The binder covers an arginine-rich, mostly helical patch on a DNA-binding IscR family transcriptional regulator from Actinomycetes. All structures and outcomes here are computed, with none measured in an assay.

Target sequence: MSATSRLTNAVHALCWLELAARRGRPRLTSAEIAASLASHPVQVRRDLAPLRRAGLVEVAGKGPGGGWSLTRPADAITLQEVSAALGESGPFALHPHLPNQECPVGAGIAPVLDEVYAAVQSAIDRELGRRTVADVLEQTVAPAASS

Starting minibinder, our first lead: NELTEEEEKIVDKFIDLLEEAEENYKKYGEPFKPIFRKMEAAVKNFNGSVKYLIKVAEEYLKFAEKYLQ

A model of the two together, with the target as the first chain:
């Protein structure tokens, strides 16, 4: 399974919070968010915990009826900020173990690939930084080609 | 569905421990992977009873105490 599910679920929840707020519902419970995600409230609380820690959402009230809301306008929250809050790393990792240091490739490859992977991560961050939660929401609910 | 107020506190505490386990998995690697994955699955497969969450939380705390001492 890929880390993309965590980002997708987070962005979905933030979009729903924004849409609900536009419709006069300034807070949604974990259960209401779970219904939209086809998930359950405990998983939603887990999904939103890092966003809360990063200050992107807040919860008011206690226990099962707690209401979630965005802390900033959806057009001020980039997908890059959401990804960073989740602590997601890039798609590639170095060797899990130290390679053979007596081999010139084993001794030297990690810093070379680190630099390559950092460039890939920068490109991911840049692309995610070009879009906000509001952008995604507007494209999601925009009328499809009219029938 | 609704959990009692006490059960909600147990869920909140479990989520805090799961986040700690994730950080320990990132920091220390493979030794934490089995317990971290078990805690993830406990949330994903939550069936309305906190009994299993309590059990897995205790397993995590014993493992972390032993590993980090």
């Amino acid at each position: 399974m890929s880390a993309t599910s965590r980002l997708t679920n987070a962005v979905h929840a933030l979009c729903w919070l924004e849409l609900a707020a536009r419709r006069g519902r300034p807070r949604l419970t974990s259960a209401e968010i779970a219904a939209s995600l086809a998930s359950h409230p405990v998983q939603v609380r887990r999904d939103l915990a890092p966003l809360r820690r990063a200050g992107l959402v807040e919860v008011a009230g206690k226990g099962p009826g707690g209401g979630w809301s965005l802390t900033r306008p959806a057009d001020a929250i980039t997908l890059q900020e959401v990804s960073a809050a989740l602590g997601e790393s890039g798609p590639f990792a170095l060797h899990p173990h130290l390679p053979n240091q007596e081999c010139p490739v084993g001794a030297g490859i990690a810093p070379v690939l680190d630099e390559v992977y950092a460039a890939v991560q920068s490109a991911i961050d840049r692309e995610l930084g070009r879009r906000t939660v509001a952008d995604v929401l507007e494209q999601t609910v925009a009328p499809a080609a009219s029938s | 569905n609704e959990l009692t107020e006490e059960e909600e506190k147990i869920v909140d505490k479990f989520i805090d421990l799961l986040e700690e386990a994730e950080e320990n998995y990132k920091k220390y690697g493979e030794p934490f992977k089995p317990i971290f994955r078990k805690m993830e699955a406990a949330v994903k497969n939550f069936n309305g009873s906190v009994k299993y969450l309590i059990k897995v939380a205790e397993e995590y705390l014993k493992f972390a105490e032993k590993y980090l001492q």

Should we expect I15W+E40Y to change binding? Binder I15, in helix 1, rests against target R45 and R46, while E40, in helix 2, forms a salt bridge with R46.

Result: Predicted binding is far worse, with no reliable placement on the target. Bulky rings may crowd the arginines, and tyrosine cannot replace the lost charge.

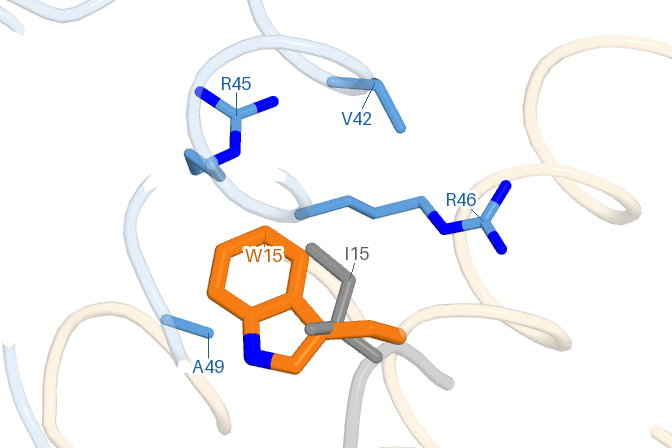
I15W beside target V42, R45, R46 and A49, with the old side chain gray, the new one orange and target residues blue. These views use one predicted model apiece and draw its polar contacts as dashes; some don't hold up in repeat predictions, and the text doesn't count them.

How would F36Y+K44D change the interaction? In binder helix 2, F36 grazes target R46, and K44's backbone hydrogen-bonds to target H40.

Result: The prediction hardly moves. Y36 still grazes R46, and D44 brushes target M1 and Q43. Binder positions 43 and 44 lose their backbone bonds to H40, apparently at little cost.

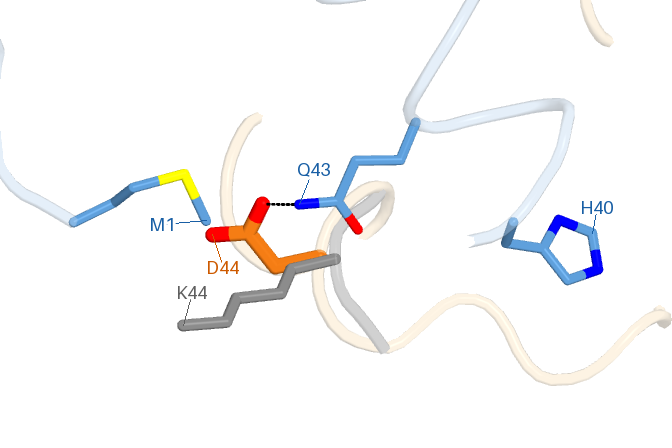
K44D with target M1, H40 and Q43.

Does D12E+V43L tend to improve or spoil binding? Binder D12, in helix 1, pairs with target R45. V43, in helix 2, nestles against target V42, Q43 and R46, its backbone bonded to H40.

Result: It tends to spoil predicted binding, leaving the docking uncertain. Both swaps keep the chemistry but add a carbon, so fit may matter at either site.

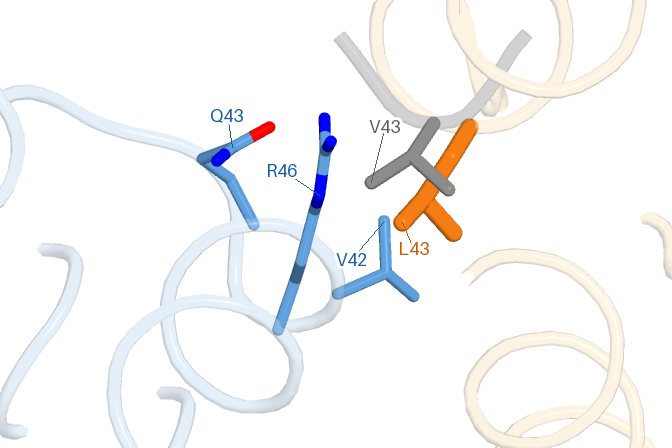
V43L with target V42, Q43 and R46.

Would D12N+V43A leave binding intact? It alters the same salt bridge to target R45 and the same nestled valine.

Result: Modelled binding is far worse, and no convincing complex emerges. Asparagine drops the charge and alanine offers less packing surface; either could be responsible.

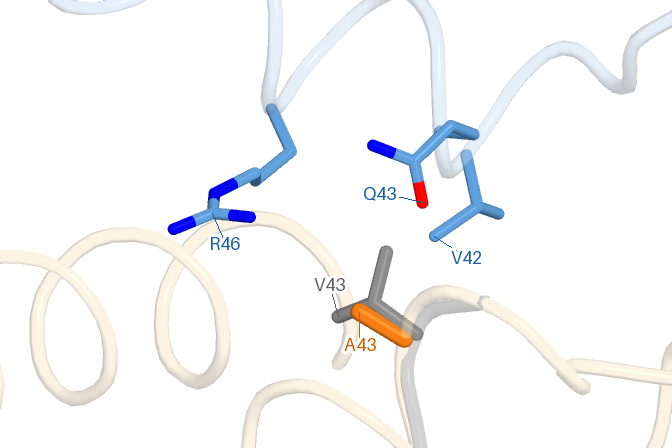
V43A laid onto the earlier design's pose, with target V42, Q43 and R46.

What would I15L+E22D do to the interaction? Along binder helix 1, I15 lies against target R45 and R46, and E22 forms salt bridges with R6 and R46.

Result: Little change is predicted. L15 keeps the same partners. The shorter D22 scarcely reaches its arginines, and binder V43 loses its bond to H40, but both losses seem tolerable.

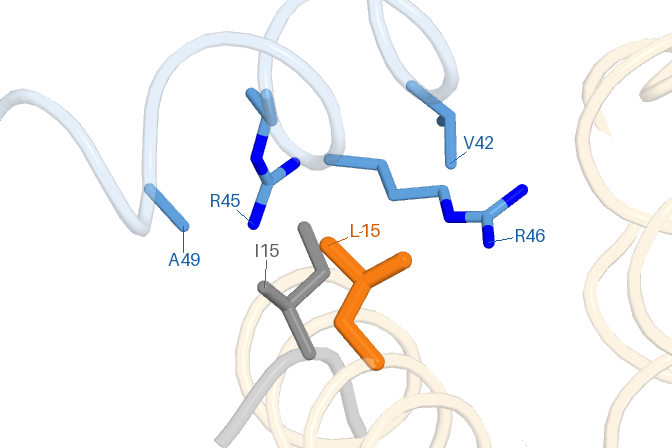
I15L with target V42, R45, R46 and A49.

Does F36Y+V43Y help or hurt? Binder F36 only skims target R46, whereas V43 sits against target V42, Q43 and R46.

Result: It hurts the prediction badly, leaving no dependable binding arrangement. F36Y was tolerated earlier, so the likely problem is too little room for tyrosine at 43.

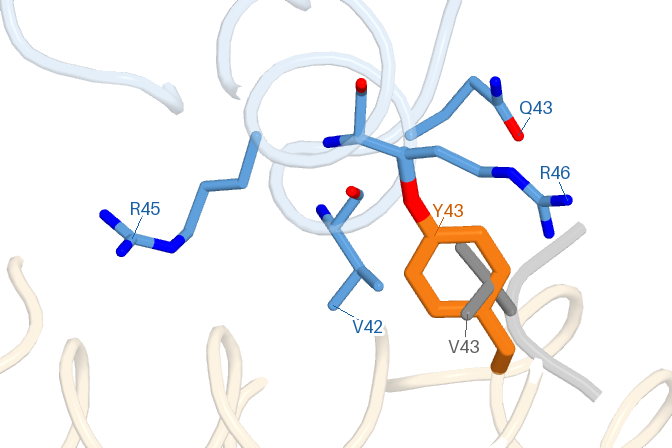
V43Y with target V42, Q43, R45 and R46.

Should we expect D16E+E19M to change binding? In binder helix 1, D16 has no lasting target contact, and E19 forms a salt bridge with target R53.

Result: Predicted binding is far better, and this candidate becomes the current lead. E16 stays uninvolved, while M19 lies across target A49, P50 and R53. Alanine, proline and arginine's hydrocarbon stem offer a greasy surface that probably suits methionine better than a charged group.

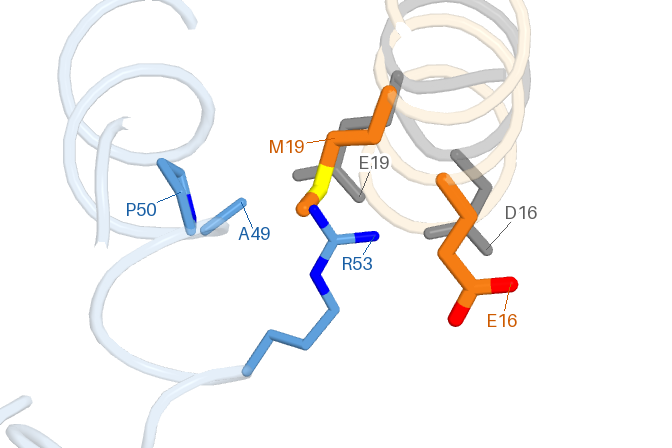
E19M and D16E with target A49, P50 and R53.

How would M19N+V43L affect the interaction? Binder M19 covers that greasy surface, and V43 meets target V42, Q43 and R46.

Result: Modelled binding weakens greatly, with no trustworthy docking. Short, polar asparagine probably suits the surface poorly, though V43L also appeared in an earlier setback.

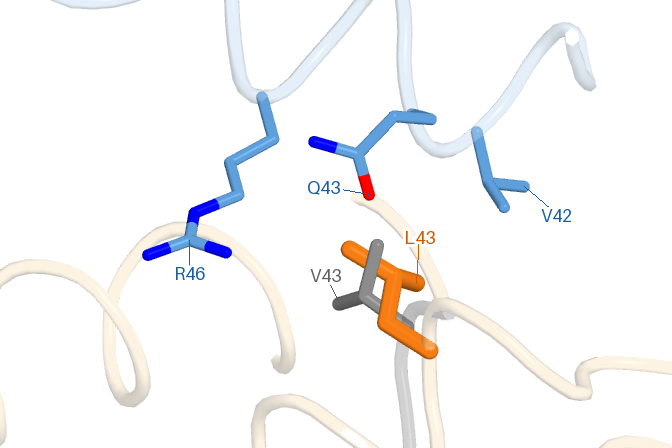
V43L with target V42, Q43 and R46.

Does E22A+F46I improve or spoil binding? In the current lead, E22 pairs with target R6, and F46, in the loop after helix 2, leans on target V42.

Result: It severely spoils predicted binding, and the binder's placement becomes unclear. Losing the acid, the ring or both could explain it.

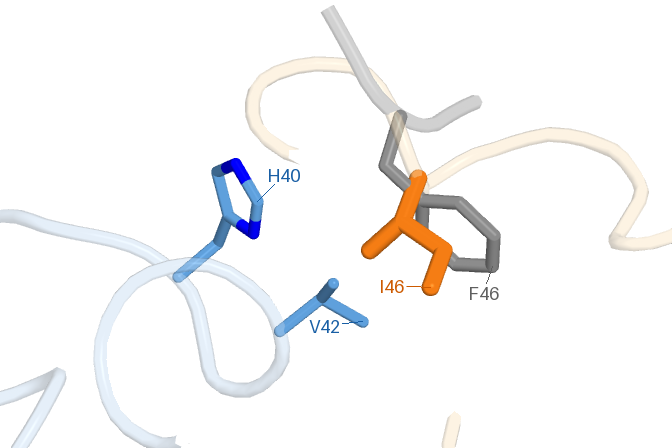
F46I laid onto the earlier design's pose, with target H40 and V42.

Would M19L+F46T leave binding intact? Binder M19 touches target A49, P50 and R53, and F46 covers target V42.

Result: The prediction is far worse. L19 keeps methionine's partners, but T46 loses hold of the target, and binder V43 loses contact with H40 and R46. New contacts from binder V11 to R45 and E22 to R46 do not compensate. The missing ring is the likelier cause, though leucine may contribute.

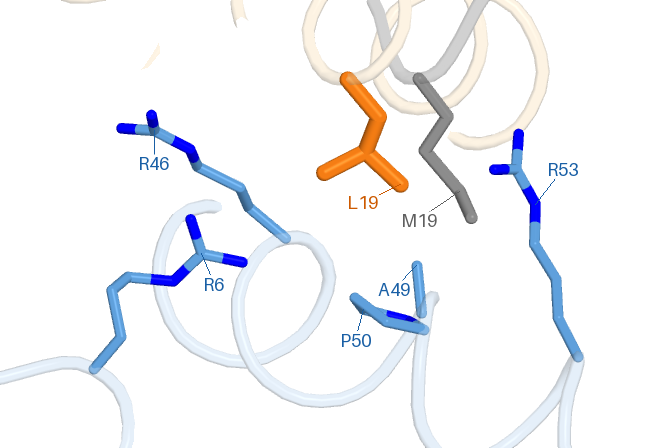
M19L with target R6, R46, A49, P50 and R53.

How would M19E+K44D change the interaction? Binder M19 sits on the patch around target P50, while K44's backbone bonds to target H40.

Result: Computed binding weakens sharply. E19 regains its salt bridge with R53, and D44 keeps the backbone bond. Since K44D was tolerated before, the salt bridge looks like a poor trade for methionine's packing.

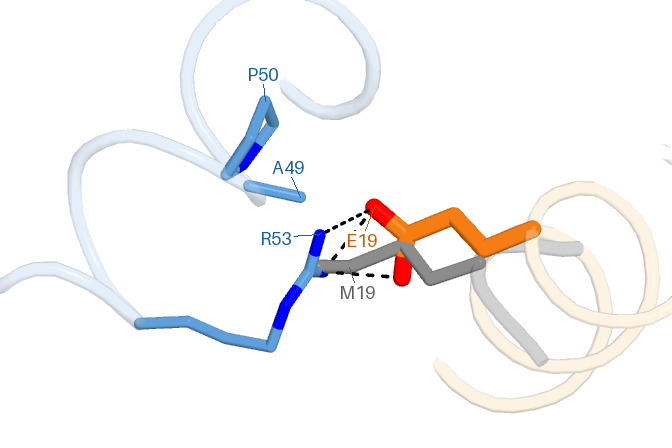
M19E with target A49, P50 and R53.

Does E5M+F46Y help or hurt? Binder E5, early in helix 1, just reaches target K62, and F46 rests on target V42.

Result: It improves predicted binding, and both swaps join the current lead. M5 lies against K62, Y46 spans target H40 and V42, and binder L3 now meets V42 too. Tyrosine plausibly extends the ring's reach, but either swap could supply the gain.

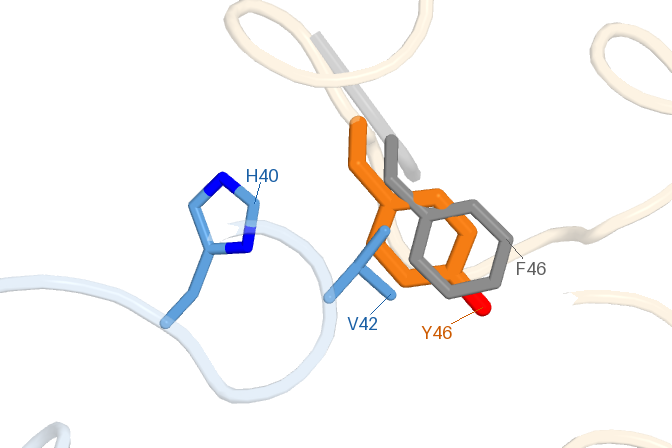
F46Y with target H40 and V42.

Should we expect M19E+Y46F to change binding? Binder M19 covers target A49, P50 and R53, and Y46 covers H40 and V42.

Result: Modelled binding is far worse. E19 pairs with R53, F46 touches only V42, and binder L3 slips off V42. Binder E8 gains target P64 and E22 gains R46, but the lost packing apparently matters more.

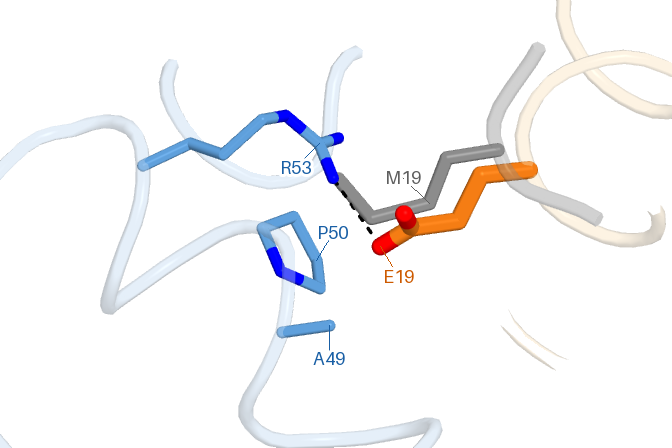
M19E with target A49, P50 and R53.

What would K9E+M19E do to the interaction? Binder K9, in helix 1, has no regular partner on the target, while M19 occupies the P50 patch.

Result: It is predicted to weaken it. E9 brushes target K62, and E19 again pairs with R53. Giving up nonpolar packing is once more the likely cost.

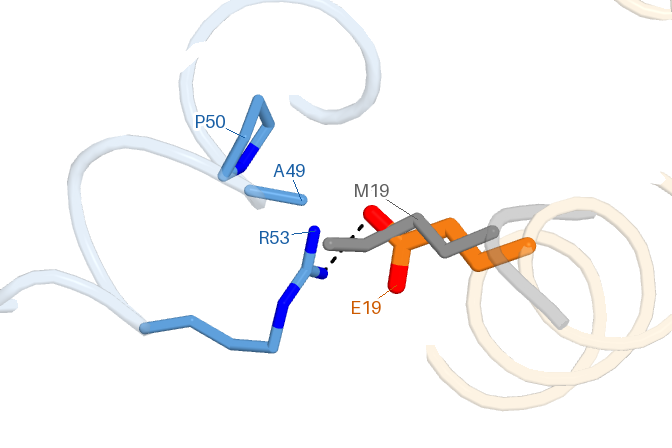
M19E with target A49, P50 and R53.

Does M5Q+F36H tend to improve or spoil binding? Binder M5 lies against target K62, and F36 grazes target R46.

Result: It improves predicted binding, making this candidate the current lead. Q5 only skims K62, H36 makes no lasting contact, and binder E22 regains its salt bridge to R46. The swapped residues' own contacts do not explain the gain.

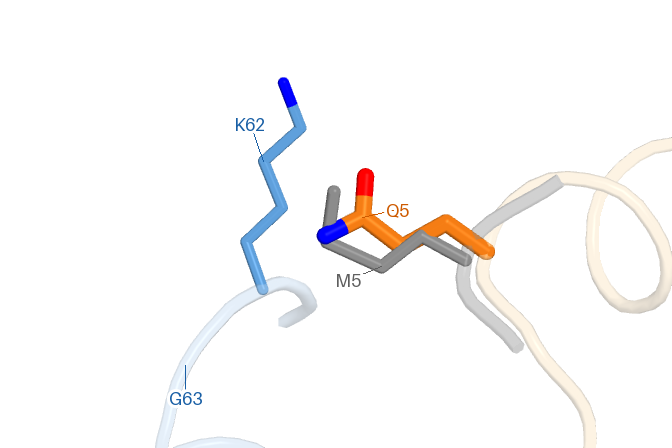
M5Q with target K62 and G63.

Would N1Q+K9E leave binding intact? N1, at the binder's tip, brushes target P41, and K9 has no stable target contact.

Result: Predicted binding stays about the same, so the current lead stands. Q1 still brushes P41 and E9 finds no partner, consistent with both being peripheral.

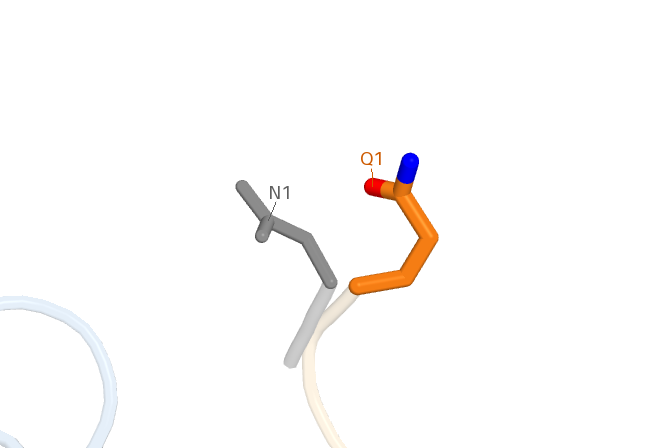
N1Q, with no target residue close enough to draw.

The best design carries E5Q+D16E+E19M+F36H+F46Y and is predicted to bind far better than the start: NELTQEEEKIVDKFIELLMEAEENYKKYGEPFKPIHRKMEAAVKNYNGSVKYLIKVAEEYLKFAEKYLQ

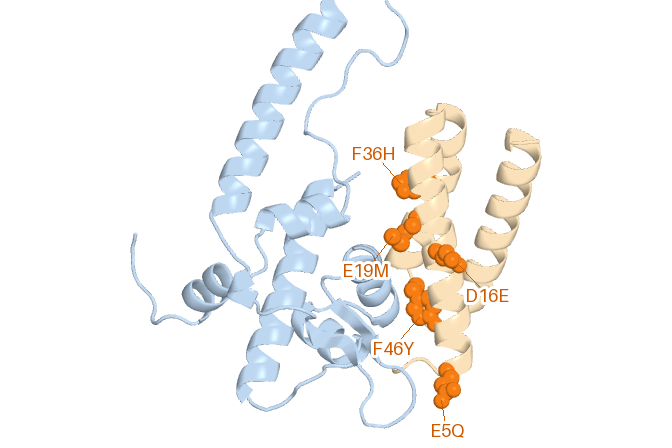
The final complex, with the target pale blue, the binder pale orange and side chains that differ from the start as orange spheres.

For this target, the predictions favor nonpolar packing flanked by acids. The clearest preference is methionine at binder position 19, over target A49, P50 and R53. They also favor a compact valine at 43, against target V42, Q43 and R46, and an aromatic ring at 46, where tyrosine reaches both H40 and V42. Isoleucine or leucine suits position 15, while binder D12 pairs with target R45, E22 with R6 and R46, and E40 with R46.

The predictions discourage glutamate or asparagine at 19, resizing 43, removing the ring at 46, tryptophan at 15, and neutralizing the acids at 12, 22 or 40. Because the swaps came in pairs, these preferences are inferences, firmest where several candidates agree.